The target is a methylated-DNA-[protein]-cysteine S-methyltransferase DNA binding domain-containing protein from Streptomycetaceae. The site addressed by the binder, an antibody Fv, spanned an acidic, glycine-rich loop near the N-terminus, the helix that follows it, and the end of a second helix with its adjoining loop.

Target sequence: MTDSGTDDGEGALPPFAESVLDLTERIPPGRVMTYGDVAEYLGEGGPRQVGRVMALYGGAVPWWRVIRADGALLPGHEQRALARYREEGTPLRSTAGRGPARGSRAAEDLPRVDLKLARWDGR

Starting Fv: VH: EVQLQESGPSLVKPSQTLSLTCSVTGVSITSYLWNWIRKFPGNKFEYMGYIGFAGPTEYNPSLKSRISFTRDTSKNQFYLKLNSVTTEDTATYYCAIKRLSIWGAGTTVTVSS VL: DVVMTQSPVSLPVSLGDQASISCRSSQSLLYSNGNNYLHWFLQKPGQSPKLLIYKASNRASGVPDRFSGSGSGTDFTFKISRVEAEDLGVYFCFQNFQYPVTFGGGTKLEIK

This is the structural model for those sequences.
Amino acid sequence: MTDSGTDDGEGALPPFAESVLDLTERIPPGRVMTYGDVAEYLGEGGPRQVGRVMALYGGAVPWWRVIRADGALLPGHEQRALARYREEGTPLRSTAGRGPARGSRAAEDLPRVDLKLARWDGR
Amino acid sequence: EVQLQESGPSLVKPSQTLSLTCSVTGVSITSYLWNWIRKFPGNKFEYMGYIGFAGPTEYNPSLKSRISFTRDTSKNQFYLKLNSVTTEDTATYYCAIKRLSIWGAGTTVTVSS
Amino acid sequence: DVVMTQSPVSLPVSLGDQASISCRSSQSLLYSNGNNYLHWFLQKPGQSPKLLIYKASNRASGVPDRFSGSGSGTDFTFKISRVEAEDLGVYFCFQNFQYPVTFGGGTKLEIK
């Protein structure tokens, strides 16, 4: 199995992207930061710009450790993220008790990261 | 261990669409940001754009109206389509990954009547 | 777009000579973290481009120590301390400080 989540740091990442990915690699297993947490830590950009970096470049780092403020999983990568959270012991919370959305597509009640327990303060 | 191979026609007529394929082994195309770059006669490189880890694309503004990228994850292939070509699109086309540290060998495309 | 200007266009050398190549950018490539987002690669005849130096002065893995880079801001230099036959080809600088990535015009290193 090829570990595609590692980048040896050589080459030409754009500066902001490099800062975001370097920070992502420092987040401990079982911990997360929100897009806004990352921007605040770096003192640059905002949650939208961080989210774009993760969408473009995140494949080379522990991308599942940088998430939306609502704890929702990266679209299209939910099962990969869940597998990593289970391996790392990342606290999750159920969306059980949420009623069906309008329409018949309520089957997407995936767990979310429990930010109260999982959030990393950068220390 | 990671190998990139560009393929497609070597000759395309003006006004047609150029279609190229980057075939990838040794790594999944969903693991990295994937780039197209071209080199014109006279050693002039032009960055064409990318498709990102989660699928978004961005194109060099100079090409935006004519270019699109797609991929097929089941075939581990990355595609370039360039519409309405002219003789000025004659170039060697490369795909590249890992911060432009790993490039394919390139495929030369001539646009001529 | 950031304009990258390389000189010389052609650099004839004898084996064993020092070689020096200049790259100038139309705006600073120095970021607040202290890094310059200017990079160098070599394309040998018939081969894929190969990254040599990244962030102005860092050698990529497997690149011999006779290759070096220096400079900051808008002015950068690439040097080969003792040219060997396998060093012949065209050297390019490029920047990824500001999208889109842009490239210098190349310097052909050749035997005189």

All structures and outcomes here were predicted, and none was checked by experiment. Binder residues are marked HC (heavy chain) or LC (light chain), and unmarked residues belong to the target. Numbering is sequential along each chain and follows no antibody scheme.

## LC Y37I

LC Y37I, in CDR-L1, ranked far lower than the starting design. The tyrosine had rested against P15 and E18 and hydrogen-bonded to E18. Isoleucine has neither its reach nor its hydroxyl, which probably explains the loss, although the mutant could not be placed reliably on the target.

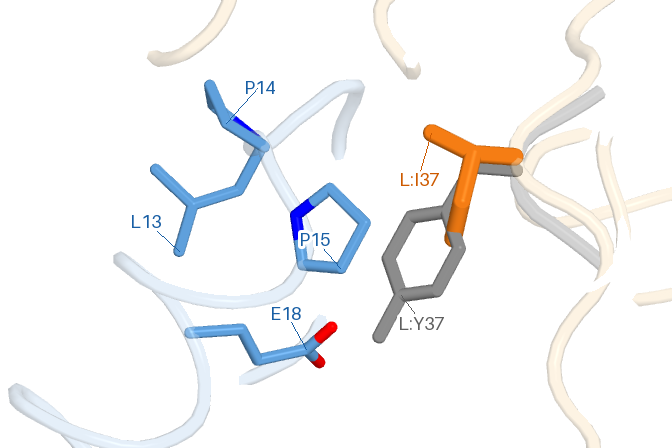
LC Y37I near L13, P14, P15 and E18, with the old side chain in gray, the new one in orange and target residues in blue. Throughout, dashed lines are the polar contacts of just the one model drawn; some don't hold up in repeat predictions, and the text doesn't count them.

## HC R99K and LC Y54Q

Pairing HC R99K in CDR-H3 with LC Y54Q in the framework left predicted affinity about the same, and the starting design remained the running best. The arginine had formed salt bridges with D7 and E18 and hydrogen bonds to the loop backbone. Lysine lost the bridges but lay along E10 to L13 and Y57, with a main-chain hydrogen bond to E10. Glutamine only grazed G11 and A12, whereas the tyrosine had covered E10 and G11, and LC S61 lost its bonds to E10. The lysine's new contacts may have offset these losses.

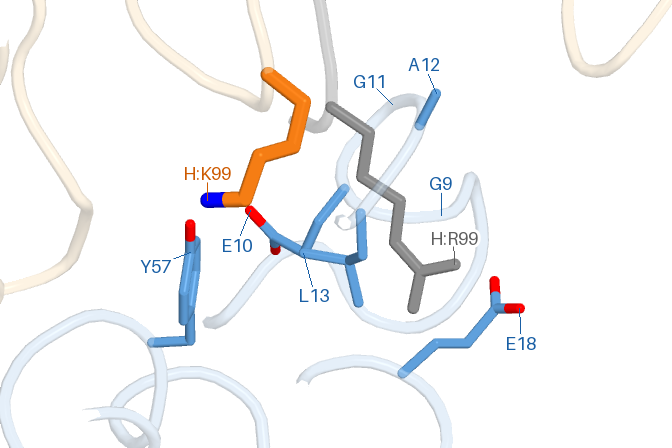
HC R99K beside target residues G9 to L13, E18 and Y57.

## HC P56E and LC Y31F

The combination of HC P56E in CDR-H2 and LC Y31F in CDR-L1 was computed to be strongly unfavorable, and gave no dependable binding mode. The proline had sat against A55 and L56, while the tyrosine had touched P15 and hydrogen-bonded to E44. Either a charge beside nonpolar residues or the missing hydroxyl could have been responsible.

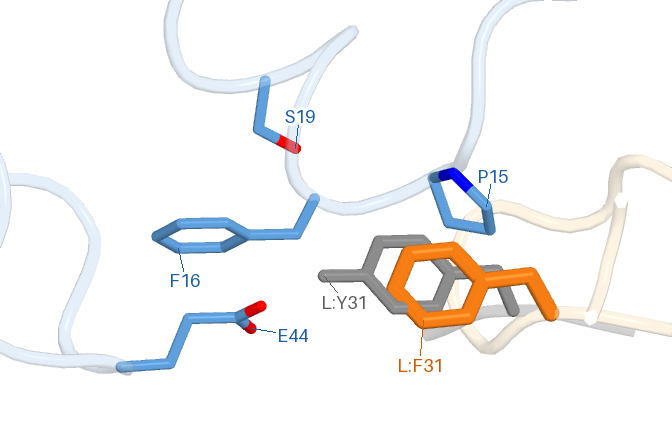
LC Y31F with target residues P15, F16, S19 and E44.

## HC A54L

Predicted affinity increased with HC A54L in CDR-H2, and this mutant became the running best. Leucine kept the alanine's packing and main-chain hydrogen bond with A55, and also reached L74. The gain plausibly came from covering more nonpolar surface while leaving the backbone pairing intact.

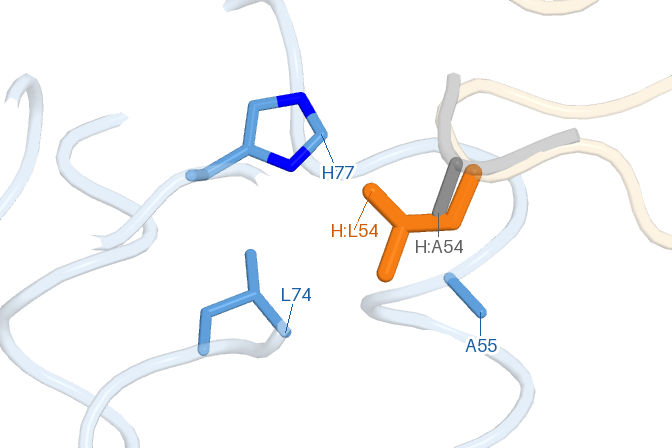
HC A54L among target residues A55, L74 and H77.

## HC G52R

HC G52R, also in CDR-H2, was predicted to destabilize the complex severely. The glycine had made only glancing contact with A55 and L56, right beside the backbone pairing of HC F53 and HC L54. No trustworthy arrangement emerged with arginine, suggesting that there was little room for it.

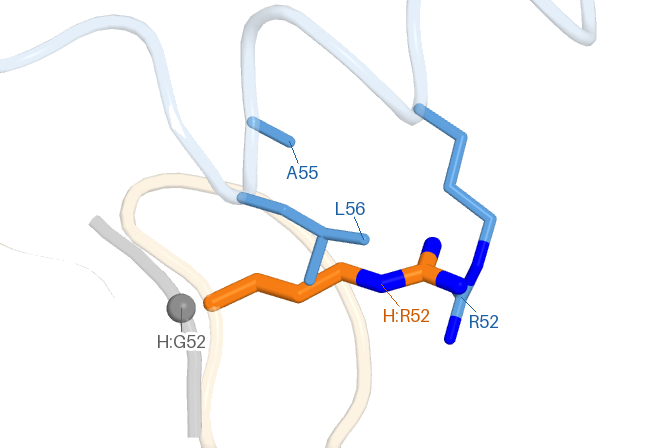
HC G52R laid onto the earlier design's pose, near R52, A55 and L56.

## HC Y32I and HC F53L

The mutant carrying HC Y32I in CDR-H1 and HC F53L in CDR-H2 ranked lower than the running best. The tyrosine had leaned on A60, whereas isoleucine found no lasting contact. Leucine kept the main-chain bond to L56 but lost the one to A55, along with the phenylalanine's packing on G58, G59 and W63. Elsewhere, HC L54 left L74, HC P56 left L56, and HC R99 lost its bond to G9. Removing the rings thus appeared to loosen the wider interface.

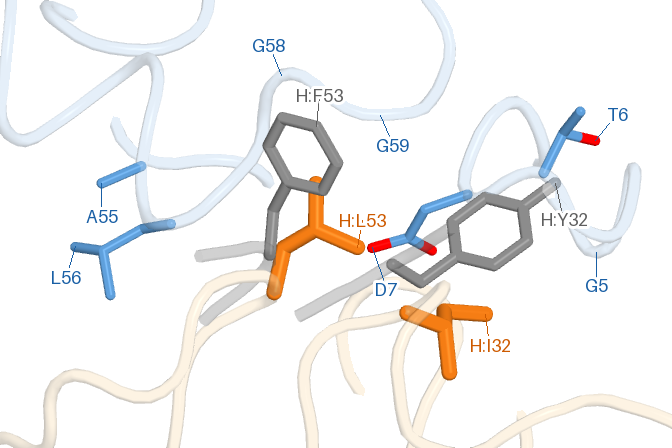
HC F53L and HC Y32I with target residues G5 to D7, A55, L56, G58 and G59.

## HC G52D

HC G52D was expected to hurt binding greatly. Where glycine had just brushed A55 and L56, aspartate left the complex without a reliable structure. Since opposite charges fared alike, crowding or backbone geometry seemed a likelier cause than the sign of the charge.

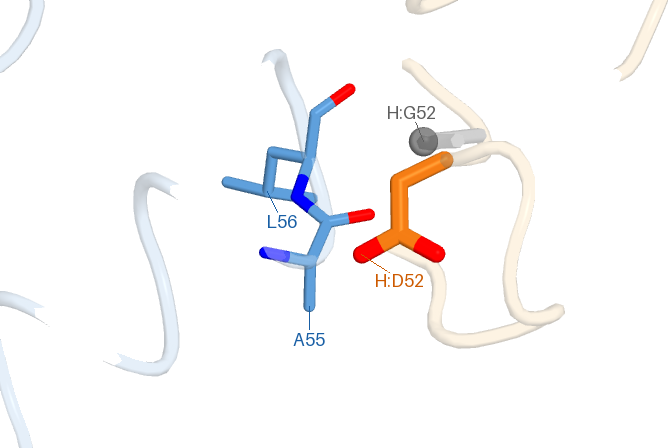
HC G52D superimposed on the earlier design's pose, beside A55 and L56.

## HC F53L

On its own, HC F53L sharply decreased predicted affinity. The phenylalanine had lain over G58, G59 and W63 while its backbone paired with A55 and L56, and the leucine mutant could not be positioned with confidence. Glycines expose flat stretches of backbone, which probably suit a ring better than a branched side chain. The contacts did not explain why the loss had been milder alongside HC Y32I.

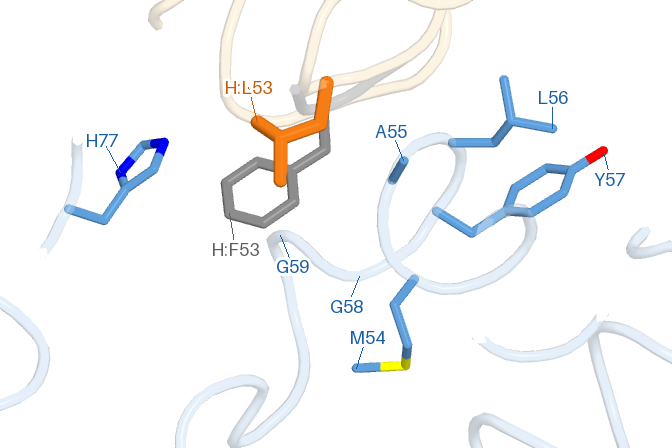
HC F53L against target residues M54 to G59 and H77.

## HC G52V

The replacement HC G52V was computed to be highly unfavorable. Valine might have suited the nonpolar A55 and L56 that glycine skimmed, yet it too yielded no credible pose. With positive, negative and nonpolar side chains all rejected, the position apparently needed glycine's small size or its backbone freedom.

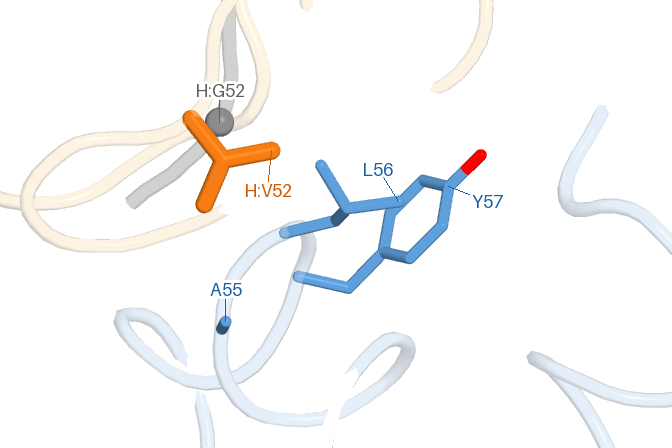
HC G52V placed on the earlier design's pose, near A55, L56 and Y57.

## LC Y54V

LC Y54V ranked about level with the running best and was not kept. The framework tyrosine had contacted E10 and G11, and valine retained only G11. The ring's contact with E10 therefore seemed to contribute little.

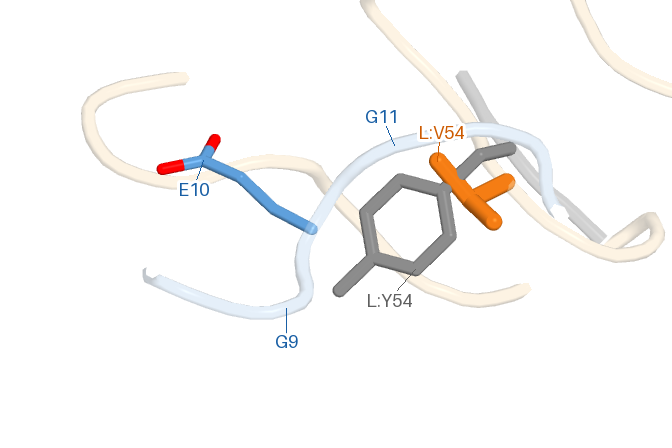
LC Y54V next to target residues G9, E10 and G11.

## HC S31R and LC A60L

Together, HC S31R in CDR-H1 and LC A60L in CDR-L2 were predicted to stabilize the complex greatly, and both entered the running best. Arginine preserved the serine's main-chain bond to target A60, packed against that residue and D3, and hydrogen-bonded to the T6 backbone. LC L60, like the alanine before it, hardly met E10.

Nearby, HC K98 gained a salt bridge with D8, LC L51 settled against G11, and HC R99 gained packing on E10 while losing its bond to G9. A long side chain reaching the N-terminal loop is the more obvious explanation, but neither replacement was tested alone.

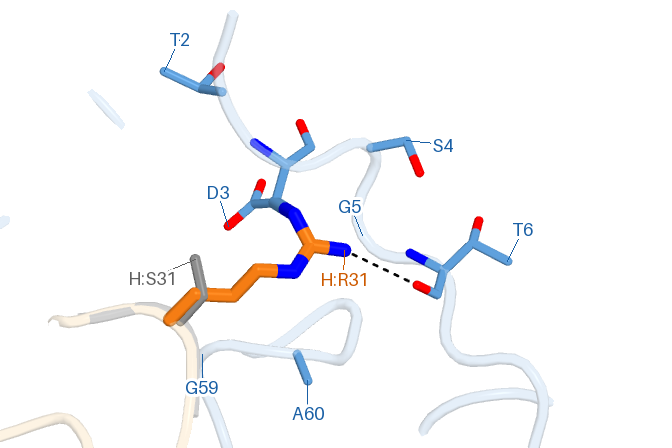
HC S31R with target residues T2 to T6, G59 and A60.

## LC Y31W

LC Y31W was computed to be roughly neutral and was not carried forward. Tryptophan stayed against P15 but gave up the tyrosine's hydrogen bond to E44, so an aromatic face on the proline appeared sufficient. This also pointed, without proof, to HC P56E as the trouble in the earlier mutant containing LC Y31F.

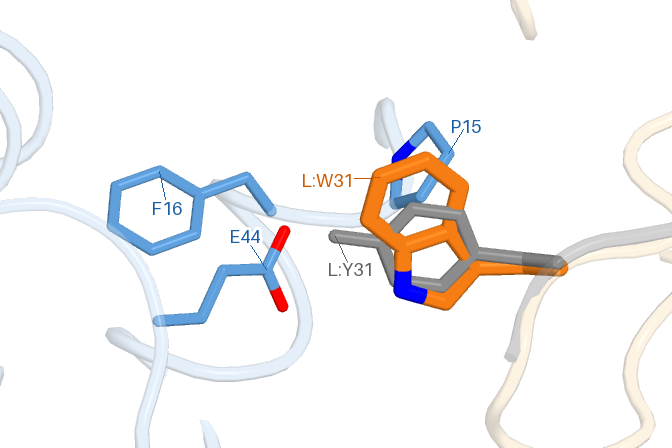
LC Y31W beside target residues P15, F16 and E44.

## HC F53G

Predicted affinity decreased steeply with HC F53G. The replacement removed the ring that had covered A55, G58, G59 and W63, and no well-defined complex remained. Glycine can still form main-chain hydrogen bonds, so the ring probably both supplied packing and held CDR-H2 in place for the pairing with A55 and L56.

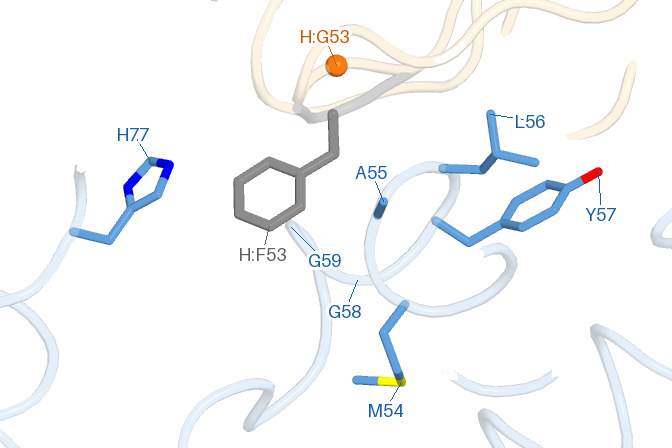
HC F53G facing target residues M54 to G59 and H77.

## HC K98E

HC K98E, in CDR-H3, was computed to be favorable and became the running best. The lysine's salt bridge with D8 disappeared, and glutamate instead lay against L13 and Y57, close to the like-charged D7. HC R99 recovered its bond to G9 but lost packing on E10 and A12, and HC P56 lost contact with A55. Charge alone would have suggested the opposite outcome beside this acidic loop. The new packing may have outweighed the repulsion, but the contacts explained the result only in part.

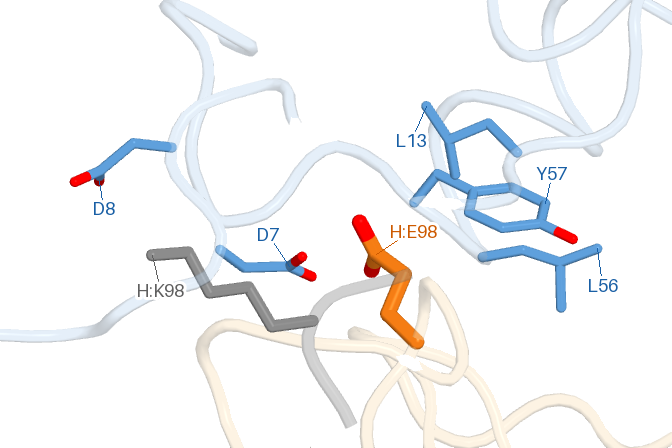
HC K98E among target residues D7, D8, L13, L56 and Y57.

## HC R31D and HC S101A

HC R31D in CDR-H1, with HC S101A in CDR-H3, was expected neither to help nor to hurt, and the running best stood. The arginine had by then formed a salt bridge with D3, and aspartate formed one with R80 instead. Alanine dropped the serine's marginal contact with E10, while HC F53 gained packing on L56 and HC E98 lost it on L13. With partners of both signs in reach of HC position 31, one bridge may have substituted for the other.

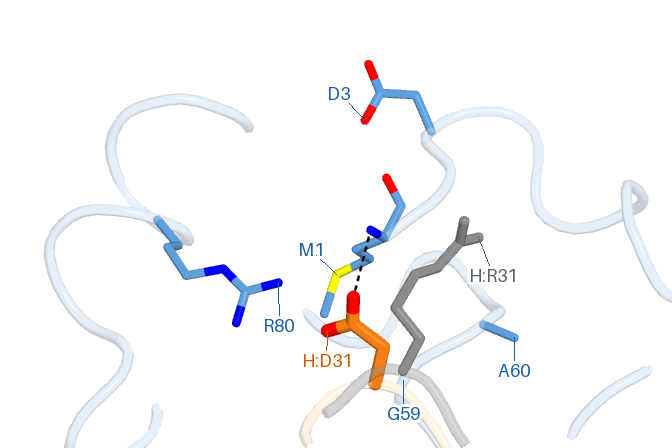
HC R31D with target residues M1, D3, G59, A60 and R80.

## HC F53L in a later background

Applied to the updated running best, HC F53L was predicted to destabilize the complex. Leucine touched A55 through G58 and kept the main-chain bond to L56, but lost the bond to A55 and the ring's contacts with G59 and W63. HC L54 also parted from L74, and the salt bridge between HC E58 and R52 broke. Nonpolar contact alone apparently could not replace the ring's shape.

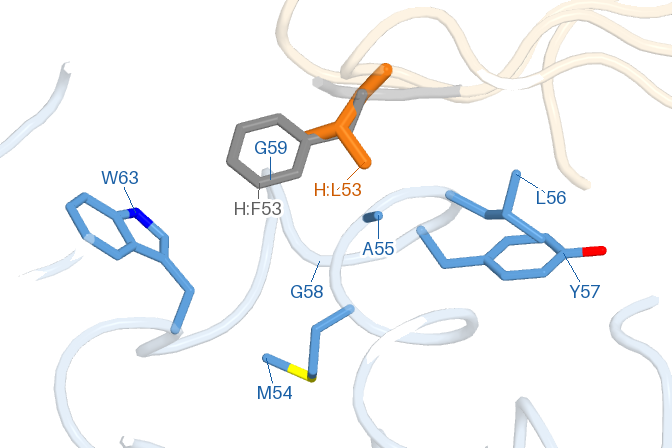
HC F53L near target residues M54 to G59 and W63.

## HC Y50R

HC Y50R, in CDR-H2, left predicted affinity essentially unchanged and was not adopted. The tyrosine's packing on L56 gave way to a hydrogen bond from arginine to Y57. HC E58 picked up contact with L56 and HC P56 with A55, which may have compensated for the missing ring.

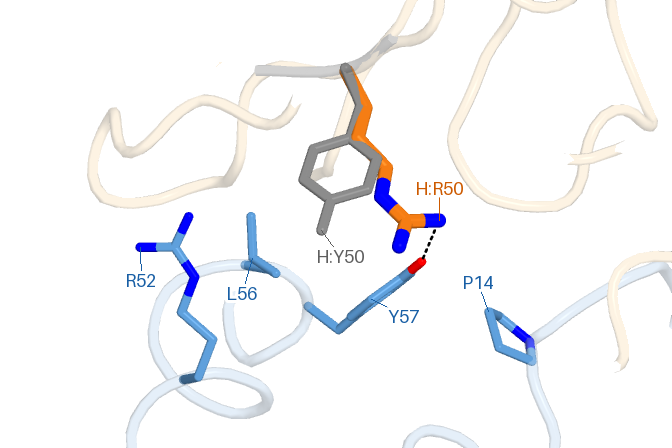
HC Y50R with target residues P14, R52, L56 and Y57.

## Final design

The overall best design carried HC S31R, HC A54L, HC K98E and LC A60L. It ranked far higher than the start, and its interface was predicted with confidence.

Final Fv: VH: EVQLQESGPSLVKPSQTLSLTCSVTGVSITRYLWNWIRKFPGNKFEYMGYIGFLGPTEYNPSLKSRISFTRDTSKNQFYLKLNSVTTEDTATYYCAIERLSIWGAGTTVTVSS VL: DVVMTQSPVSLPVSLGDQASISCRSSQSLLYSNGNNYLHWFLQKPGQSPKLLIYKASNRLSGVPDRFSGSGSGTDFTFKISRVEAEDLGVYFCFQNFQYPVTFGGGTKLEIK

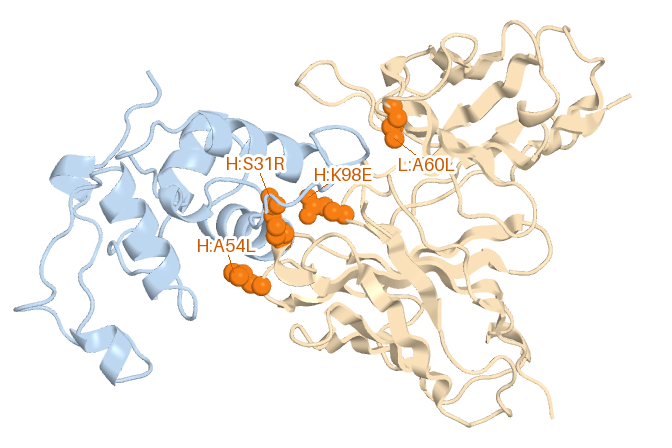
The whole final complex, with the target in pale blue, the binder in pale orange and the side chains that differ from the start as orange spheres.

## What this target wants from a binder

The predictions favored a CDR-H2 fitted closely to the helix end at A55 and L56. That meant glycine at HC 52, phenylalanine at HC 53 over G58, G59 and W63, and a nonpolar side chain at HC 54 long enough to reach L74. On the other helix they favored tyrosine at LC 37, against P15 and bonded to E18, and accepted tyrosine or tryptophan at LC 31.

Along the acidic loop, the favored design combined packing and backbone hydrogen bonds with mixed charges. It had arginine at HC 99 running along the loop, glutamate at HC 98 against L13 and Y57, and a charged residue at HC 31, whose benefit was never separated from that of leucine at LC 60. LC 54 and HC 50 tolerated the replacements tried, as did HC 99 and HC 101 in paired mutants.

The predictions argued against adding a side chain at HC 52, removing the ring at HC 53 or LC 37 and, less certainly, putting an acidic residue in place of the proline at HC 56.